The binder, a nanobody, covers a surface of a Mov34/MPN/PAD-1 family protein from Mycobacteriales where strands and loops lie beside a helix near the C-terminus. All structures here are predicted, and every effect on binding comes from a calculation on the interface rather than from a measurement.

Target sequence: MNFSPSVIITDEAMDIMLTAGLAELPYETGGILAGFRTEDQVVVTRAAVVPDADSSRREYQLHKRSATEELARLKIGTSAVVGFVGDWHTHPADVPPSSIDVTSLEFVARSAGDLVALVVLPFHQGEPRPVHVRVGRQLGSARLNRRARVTIHHAPLTITSVKAEDLERSAESALKSKETPAT

Starting nanobody: QVQLQESGGGLVQAGGSLRLSCAASGRTFSVFTYGWFRQAPGKEREFVAAILLIADKTYDADSVKGRFAISRDNAKNTVYLQMNSLKPEDTAVYYCAAAVKIGDYGRPEDFQYWGQGTQVTVSS

Backbone model:
């Protein structure tokens, strides 16, 4: 079967994004997603708002330095498996990710060298609309004079009631089993 | 890739107790969650209980909270549903389910493998 990724987001992370999005209307807002990956899933256990210091009525921009600082804050006291898995932002209208959003996702996937998710939360007249989810997948590794290829996928979303800590604990054991086959 | 076989169903009077078993075989090392669901005639399959194997965390539906308990015996690859204080409303076919992907636990589509079911009938 061909590669068919999915995205899992905790209730906790979704609530943070929705609450921030509602509070900032009609302006966009956004931030980072943290969690872990399986072979074909991006598991978002945590989300954080990264304010856009240059925000305007037009578009949210995720600044790399602010994202890095917030990721470091998010990881304090969490499992070692928790890392950057993507980013999110809102649309004050019910529109899908733009070509700029997709290009940004390609860059993020290449920079991470792994699966990453883009989560776009649209609103219509102050009400949340169905979330748009994309996954960027880096194929292979960067070569000397060639950027690594990235493919973009539509991905189904599951919102889970499992708490972030419980998912992260489960991933710790799974990763240990995978990393030590000869021990 | 995972096979599930339920047992322990039967006829019991209201207020009684029953323990269901689910024997798992095959690629059980890949299982993230086991669940119990039930289906009464004319109704949709509904969530009863789930256990996340590694986190050892259990979840129960509100309708059975305090009365039913999911547990497991890791050595035997067996999952149990202890059912106490049974009511006629608990009458259903009970299904064991296994998830090999990370997801939620409350919907049938969260699980990829299913047993054939075992009938529980609670008489007045």
């Amino acid at each position: 079967m061909n590669f068919s990724p999915s995205v899992i987001i905790t209730d906790e992370a979704m609530d943070i994004m929705l609450t921030a999005g509602l509070a900032e209307l009609p302006y966009e807002t956004g931030g980072i997603l943290a969690g872990f990956r399986t072979e074909d899933q991006v598991v978002v256990t945590r989300a954080a708002v990264v304010p856009d210091a240059d925000s305007s009525r037009r578009e949210y921009q995720l600044h790399k330095r602010s994202a890095t600082e917030e990721l470091a804050r998010l990881k304090i006291g969490t499992s070692a498996v928790v890392g950057f898995v993507g980013d999110w932002h809102t649309h004050p209208a019910d529109v899908p990710p733009s070509s700029i959003d997709v290009t940004s996702l390609e860059f993020v996937a290449r920079s991470a060298g792994d699966l990453v998710a883009l989560v776009v939360l649209p609103f219509h007249q102050g009400e949340p609309r169905p979330v748009h989810v994309r996954v960027g997948r880096q194929l292979g590794s960067a070569r000397l004079n060639r950027r690594a290829r990235v493919t973009i996928h539509h991905a189904p979303l599951t919102i889970t009631s499992v708490k972030a800590e419980d998912l992260e604990r489960s991933a710790e054991s799974a990763l240990k089993s995978k990393e030590t086959p000869a021990t | 890739q995972v096979q599930l076989q339920e047992s322990g169903g039967g006829l019991v009077q209201a207020g009684g107790s029953l323990r269901l078993s689910c024997a798992a075989s095959g690629r059980t090392f890949s299982v993230f969650t086991y669940g119990w669901f039930r289906q009464a005639p004319g109704k949709e399959r509904e969530f009863v209980a789930a256990i996340l194997l590694i986190a050892d965390k259990t979840y129960d539906a509100d309708s059975v909270k305090g009365r039913f308990a999911i547990s497991r015996d890791n050595a035997k690859n067996t999952v149990y549903l202890q059912m106490n204080s049974l009511k006629p409303e608990d009458t259903a076919v009970y299904y064991c389910a296994a998830a090999v992907k990370i997801g939620d636990y409350g919907r049938p589509e969260d699980f990829q493998y299913w047993g054939q079911g075992t009938q529980v009938t609670v008489s007045s």

Numbering runs sequentially along each chain and follows no antibody scheme. The nanobody's first two binding loops, CDR1 and CDR2, lie mainly against the target helix, from Asp166 to Ser173. The third, CDR3, meets the target's hydrophobic Ile8, Phe36 and Val43, and the stretch from Thr160 to Val162. Each trial mutates the best design so far, called the reference, and is compared with it.

## Trial 1: Serine and two histidines

What happens on changing the nanobody's alanine 55 to serine, lysine 101 to histidine and arginine 107 to histidine?

Result: The variant underperforms the starting design by a wide margin in silico, with no reliable placement on the target. Ala55 in CDR2 originally rests on target Asp166, while the two basic CDR3 residues only graze the surface, so the contacts identify no culprit.

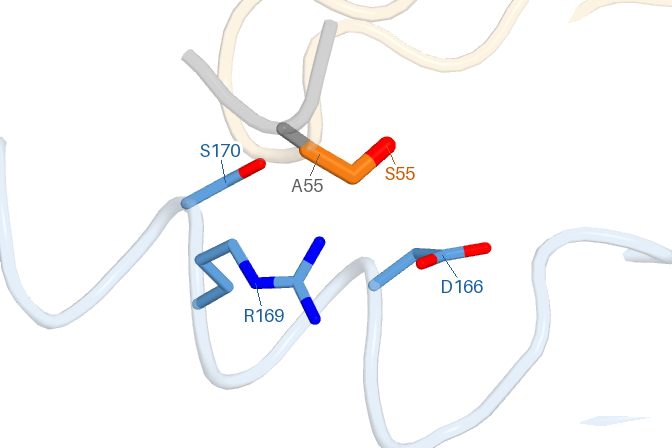
Alanine 55 to serine, overlaid on the reference pose, with the old side chain gray, the new one orange, and target Asp166, Arg169 and Ser170 blue. The close-ups each come from a single predicted structure, whose polar contacts are dashed; a bond that most other predictions lack is treated as absent in the text.

## Trial 2: Acid to amide

Does changing aspartate 104 to asparagine in CDR3 make a difference?

Result: In silico it underperforms severely, and its binding mode becomes uncertain. Asp104 hydrogen-bonds to target Thr160 and the backbone of Ser161. Asparagine is similar in size but neutral, and trades an acceptor oxygen for a donor group, which suggests that this site prefers a carboxylate.

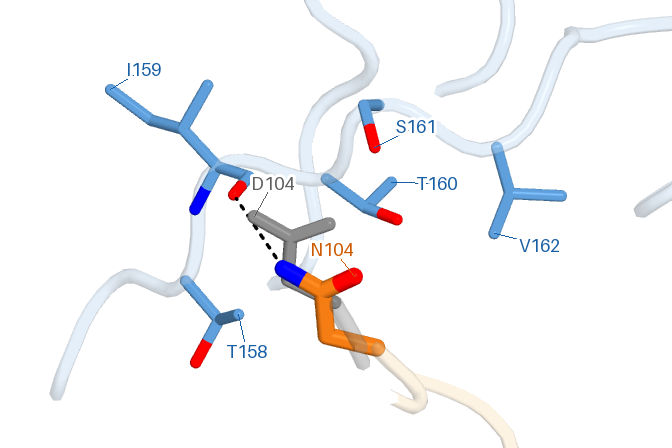
Aspartate 104 to asparagine, beside target Thr160 and Ser161.

## Trial 3: One change in each loop

How does the design respond to phenylalanine 32 to threonine, isoleucine 54 to alanine and isoleucine 102 to phenylalanine?

Result: It outperforms the starting design in silico and becomes the reference, carrying all three mutations forward.

Thr32 gives up the old ring's contacts with target Leu167 and Ser170. Ala54 keeps target Ser170 and exchanges Ser173 for Arg169. Phe102 retains target Phe36, Val43 and a backbone hydrogen bond to Gln41, loses Ile8, and adds Thr38, Ser170 and Ala171. Its broad ring plausibly bridges the hydrophobic patch and the helix, though no mutation can take sole credit. Elsewhere, binder Phe29 now meets target Ala182.

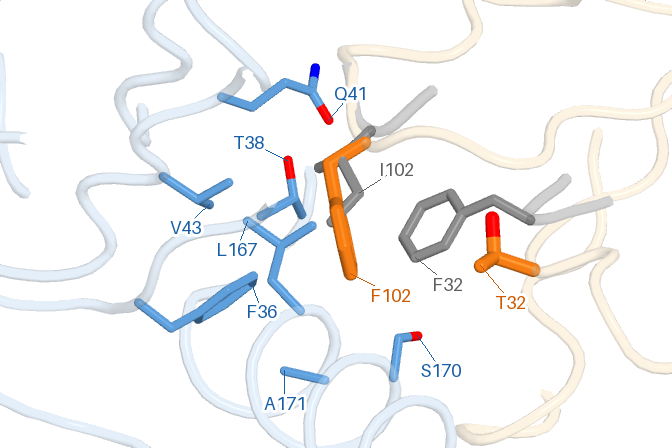
Isoleucine 102 to phenylalanine and phenylalanine 32 to threonine, among target Phe36, Val43, Leu167 and Ser170.

## Trial 4: Tyrosine in, tyrosine out

What follows from alanine 55 to threonine, phenylalanine 102 to tyrosine and tyrosine 105 to alanine?

Result: The combination greatly underperforms in silico and cannot be positioned with confidence. In the reference, Ala55 touches target Asp166 and Tyr105 covers target Val162. Removing that cover could be costly, as could pushing a hydroxyl into the partly hydrophobic site of Phe102.

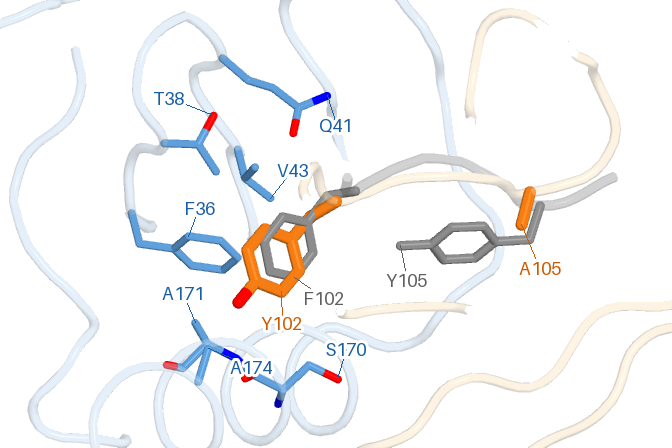
Phenylalanine 102 to tyrosine and tyrosine 105 to alanine, with target Phe36, Val43 and Ala171.

## Trial 5: One carbon more, twice

What about glycine 103 to alanine with aspartate 110 to glutamate, both in CDR3?

Result: This pair underperforms heavily in silico, leaving no trustworthy complex. Gly103 makes a backbone hydrogen bond to target Thr160, whereas Asp110 merely brushes Thr158. Crowding at position 103 therefore seems the likelier cause.

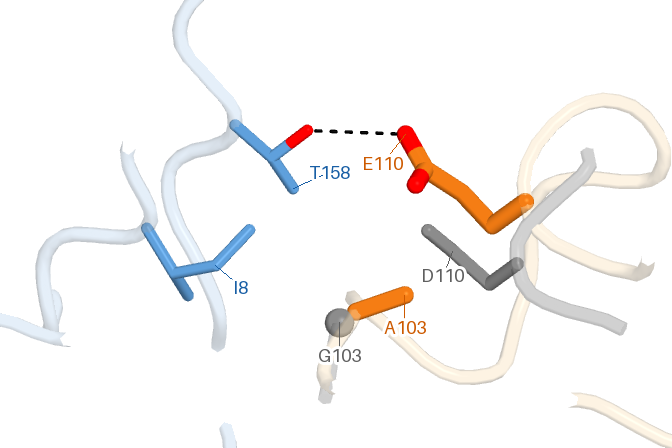
Glycine 103 to alanine and aspartate 110 to glutamate, near target Ile8 and Thr158.

## Trial 6: Two smaller side chains

Where do phenylalanine 29 to valine and aspartate 104 to serine take the design?

Result: It underperforms by a long way in silico. Val29 in CDR1 lets go of target Ala182, and binder Ala54 loses target Arg169. Ser104 still touches target Thr160 but makes none of aspartate's hydrogen bonds to Thr160 and Ser161. A short, neutral hydroxyl appears a poor substitute for the carboxylate.

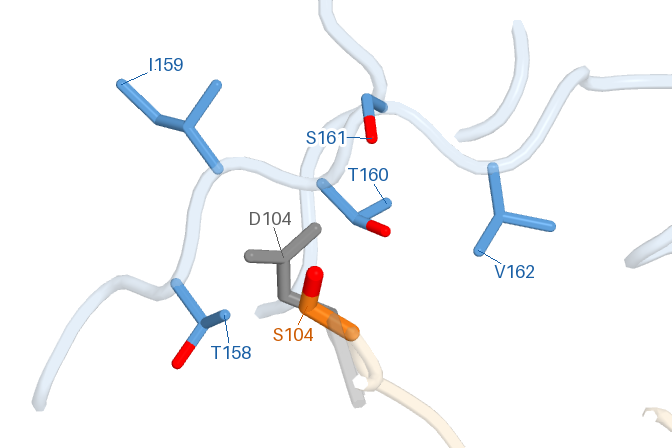
Aspartate 104 to serine, along target Thr158 through Val162.

## Trial 7: A branch in CDR2

How does alanine 54 to valine fare alone?

Result: Valine underperforms alanine in silico. It keeps target Ser170 but touches Ser173 in place of Arg169, as the original isoleucine does. Binder Phe29 and Leu52 also lose target Ala182 and Val162, respectively, so extra bulk against the helix may shift the nanobody.

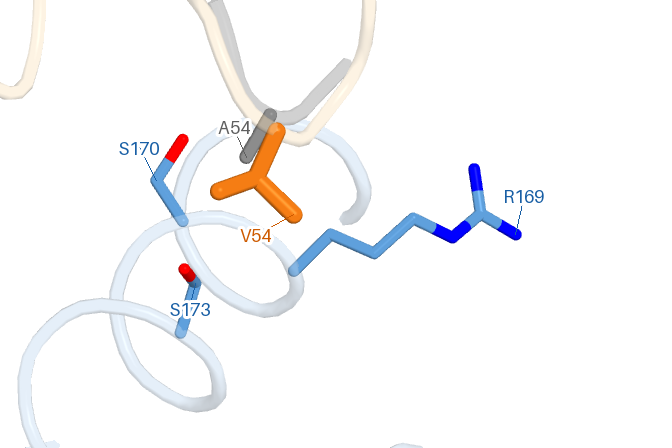
Alanine 54 to valine, facing target Arg169, Ser170 and Ser173.

## Trial 8: One larger, one smaller

What would you expect from leucine 52 to tryptophan with aspartate 104 to serine?

Result: The variant strongly underperforms in silico, and its position is unresolved. Leu52 in CDR2 sits against target Val162, where an indole may not fit. Yet the hydrogen-bonding Asp104 is also gone, so tryptophan cannot be judged separately.

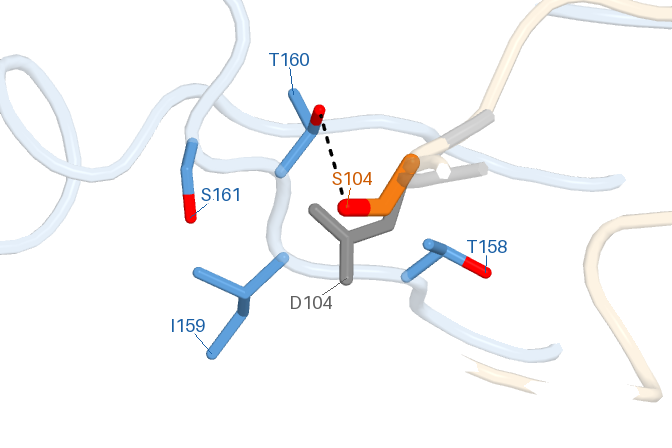
Aspartate 104 to serine, next to target Thr160 and Ser161.

## Trial 9: A ring for a charge

Is lysine 101 to tyrosine a gain or a loss?

Result: Tyrosine underperforms sharply in silico. In this reference, Lys101 forms a salt bridge with Asp40 in a target loop and leans on neighbouring Gln41. The neutral ring keeps only Gln41, and binder Phe29, Leu52 and Ala54 each lose a contact too. The charge pair may help orient the whole nanobody.

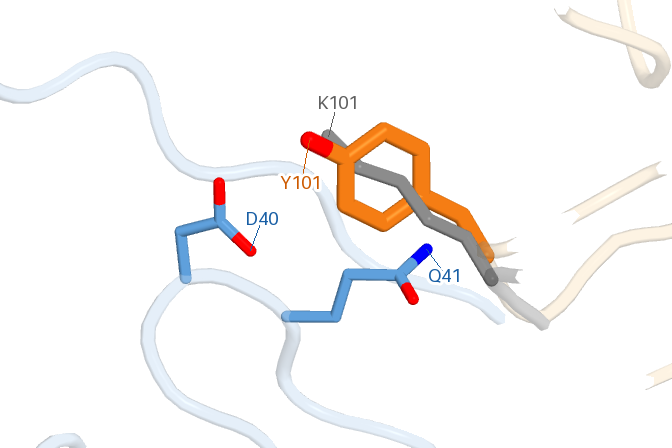
Lysine 101 to tyrosine, beside target Asp40 and Gln41.

## Trial 10: Added polarity

What comes of phenylalanine 29 to tyrosine, phenylalanine 102 to serine and glycine 103 to arginine?

Result: Together they underperform drastically in silico, and no dependable arrangement emerges. Phe29 touches only target Ala182, but the other two sit centrally. Serine probably cannot fill the space by target Phe36 and Val43, while arginine adds bulk where the backbone bonds to target Thr160.

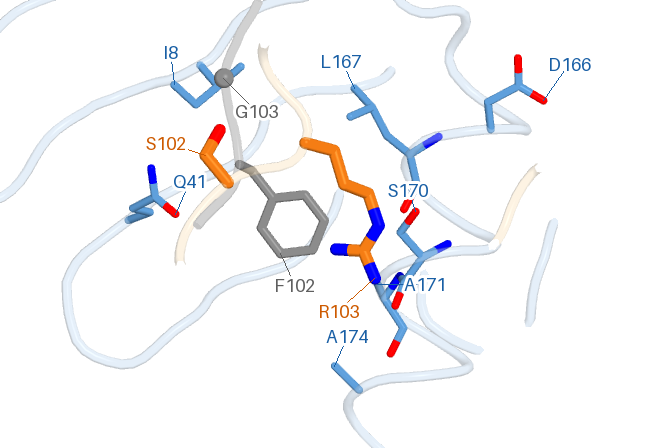
Phenylalanine 102 to serine and glycine 103 to arginine, overlaid on the reference pose near target Ile8, Gln41 and Leu167.

## Trial 11: Three aromatic substitutions

How do tyrosine 59 to phenylalanine, phenylalanine 102 to tryptophan and aspartate 104 to histidine work together?

Result: In silico the trio underperforms by a large margin, with its docking uncertain. Position 59 in CDR2 loses the hydroxyl that can account for its hydrogen bond to target Asp166, and position 104 loses the carboxylate facing Thr160. Tryptophan may also overfill the Phe102 site.

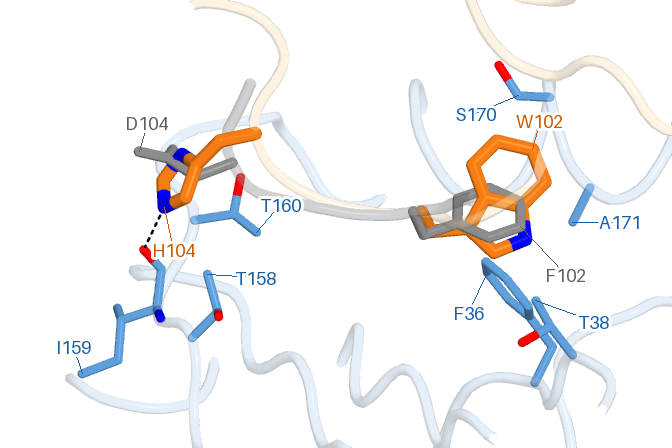
Phenylalanine 102 to tryptophan and aspartate 104 to histidine, with target Phe36, Thr160 and Ser170.

## Trial 12: An aliphatic side chain

What does glycine 103 to leucine do by itself?

Result: Leucine severely underperforms glycine in silico and yields no convincing complex. Although the target's hydrophobic Ile8 is nearby, the close backbone approach to Thr160 probably leaves little room. The loop may also depend on glycine's unusual conformational freedom.

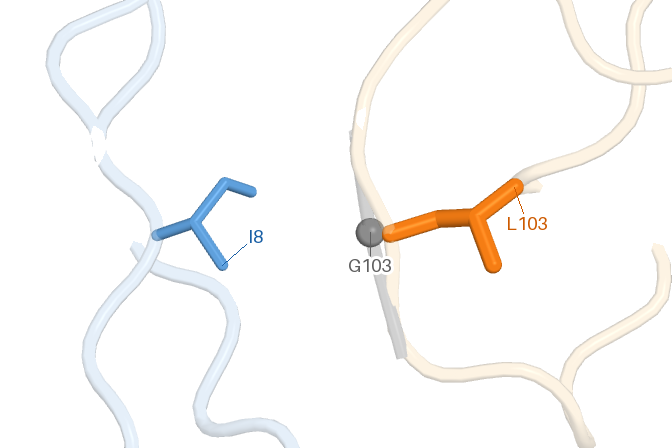
Glycine 103 to leucine, near target Ile8.

## Trial 13: Tryptophan and two tyrosines

What if we combine alanine 55 to tryptophan, phenylalanine 102 to tyrosine and aspartate 104 to tyrosine?

Result: The design greatly underperforms in silico, and its contacts cannot be assigned. Large rings replace a methyl against target Asp166 and a carboxylate against Thr160, while the ring by target Phe36 gains a hydroxyl. Given trial 2, losing Asp104 could be explanation enough.

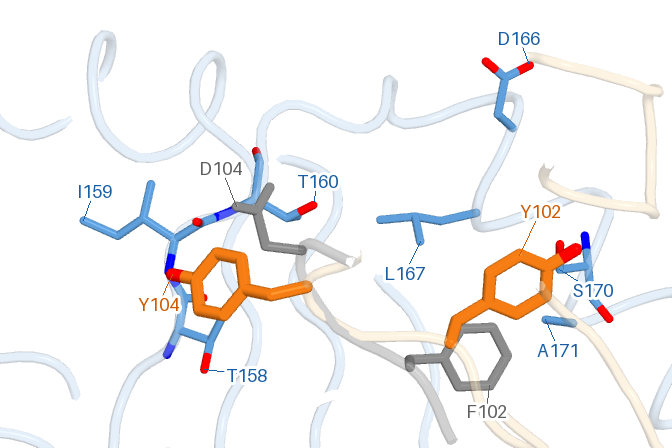
Phenylalanine 102 to tyrosine and aspartate 104 to tyrosine, overlaid on the reference pose by target Thr160, Leu167 and Ser170.

## Trial 14: Exchanging polarity

How does the target receive phenylalanine 102 to serine with aspartate 104 to leucine?

Result: This variant underperforms heavily in silico and has no clear binding mode. A small polar group replaces the ring on target Phe36 and Val43, and a hydrocarbon replaces the hydrogen-bond partner of Thr160 and Ser161. Both look chemically mismatched.

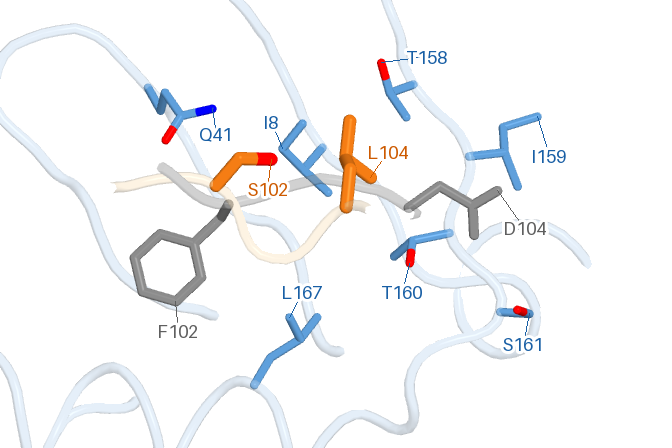
Phenylalanine 102 to serine and aspartate 104 to leucine, overlaid on the reference pose with target Gln41, Thr160 and Ser161.

## Trial 15: Redistributing bulk

What is the effect of alanine 55 to tyrosine, phenylalanine 102 to valine and glycine 103 to alanine?

Result: The set underperforms steeply in silico, its placement doubtful. Valine is probably too short to span from target Phe36 to Ala171. The other mutations add bulk near target Asp166 and Thr160, and any of the three could contribute.

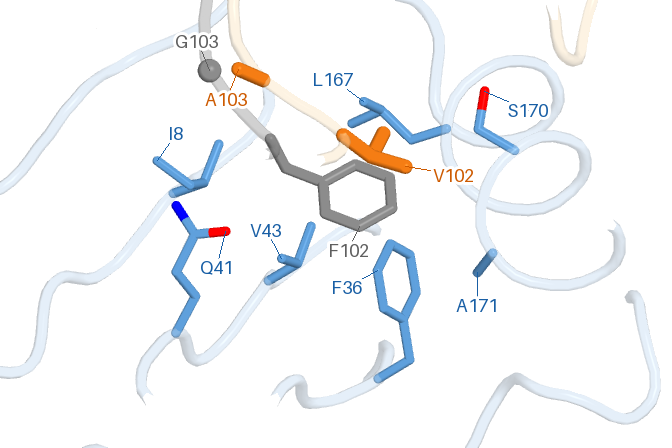
Phenylalanine 102 to valine and glycine 103 to alanine, overlaid on the reference pose among target Ile8, Phe36, Val43 and Ala171.

## Trial 16: Revisiting CDR1

What happens with threonine 32 to phenylalanine, which restores the starting residue?

Result: Phenylalanine outperforms threonine in silico and joins the reference. Thr32 has no lasting partner, whereas the ring reaches Ala174 on the target helix, probably adding useful hydrophobic contact. Binder Tyr105 gains a hydrogen bond to target Ser161, while Phe29 leaves target Ala182. The gain in trial 3 thus appears to come from position 54, position 102 or both.

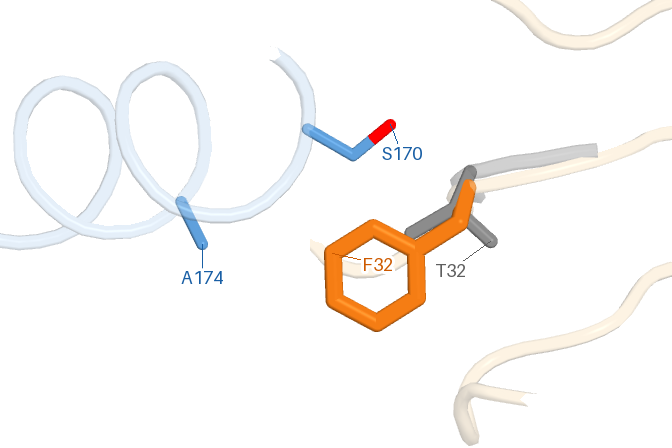
Threonine 32 to phenylalanine, beside target Ser170 and Ala174.

## Trial 17: Relocating a phenyl ring

How do phenylalanine 29 to isoleucine and glycine 103 to phenylalanine compare with this reference?

Result: They underperform it by a wide margin in silico. Ile29 settles against target Ser177, which Phe29 only skims. Phe103 keeps the backbone hydrogen bond to target Thr160, but binder Tyr105 loses both Ser161 and Val162 on the target. A side chain at 103 may therefore disturb the loop even when that bond survives.

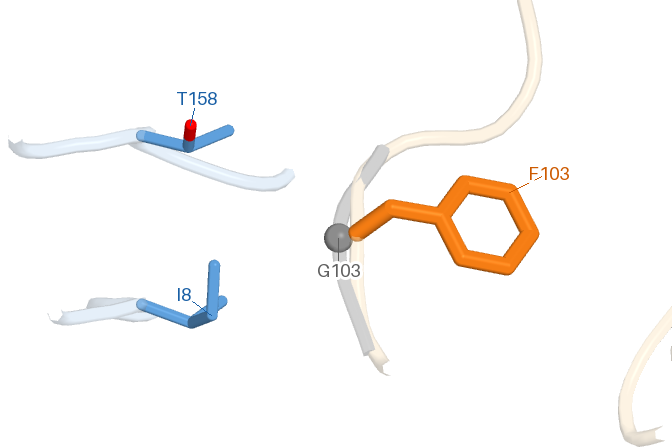
Glycine 103 to phenylalanine, near target Ile8 and Thr158.

## Trial 18: Two hydroxyls

What do phenylalanine 29 to serine and alanine 55 to threonine bring?

Result: The pair outperforms the reference in silico, and both mutations are kept. Ser29 has no stable partner, replacing a ring that hardly reaches target Ser177. Position 55 moves its contact along the target helix from Asp166 to Arg169. Binder Asp104 and Tyr105 each lose a hydrogen bond to target Ser161, though Tyr105 now rests against it, and Phe32 leaves target Ala174. These mixed changes do not clearly explain the gain, and neither mutation is tested alone.

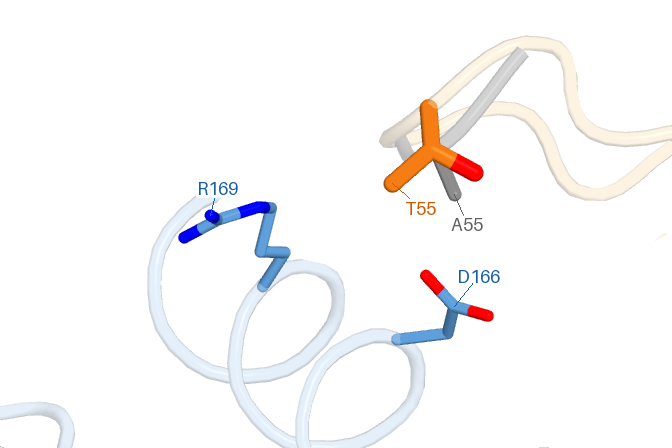
Alanine 55 to threonine, facing target Asp166 and Arg169.

## What this target wants

The design from trial 18 is the best overall and far outperforms the start in silico, with a confidently predicted interface. It carries phenylalanine 29 to serine, isoleucine 54 to alanine, alanine 55 to threonine and isoleucine 102 to phenylalanine.

Final nanobody: QVQLQESGGGLVQAGGSLRLSCAASGRTSSVFTYGWFRQAPGKEREFVAAILLATDKTYDADSVKGRFAISRDNAKNTVYLQMNSLKPEDTAVYYCAAAVKFGDYGRPEDFQYWGQGTQVTVSS

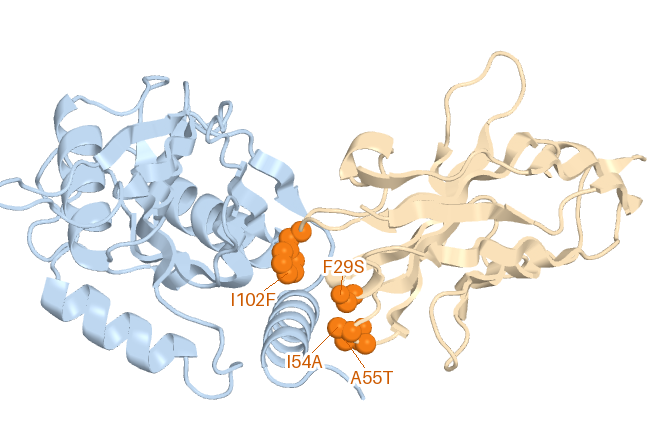
The whole final complex, with the target pale blue, the binder pale orange and side chains that differ from the start as orange spheres.

The predictions favor an interface carried by CDR3 positions 101 to 105. Single mutations support a positive lysine at 101 opposite target Asp40, glycine at 103 against Thr160, and aspartate at 104 to hydrogen-bond with Thr160 and the Ser161 backbone. Evidence from combined mutations points to phenylalanine at 102, reaching from target Phe36 and Val43 to the helix, and tyrosine at 105 over Ser161 and Val162.

Along the target helix, the favored binder has Phe32 against Ser170, a small Ala54 and a modest Thr55 against Arg169, and Leu52 and a salt-bridging Lys57 at Asp166. Position 29 appears to need no ring. The predictions argue against adding a side chain at 103, removing the charge at 101 or 104, or enlarging 54, and no variant that replaces Phe102 or Tyr105 fares well.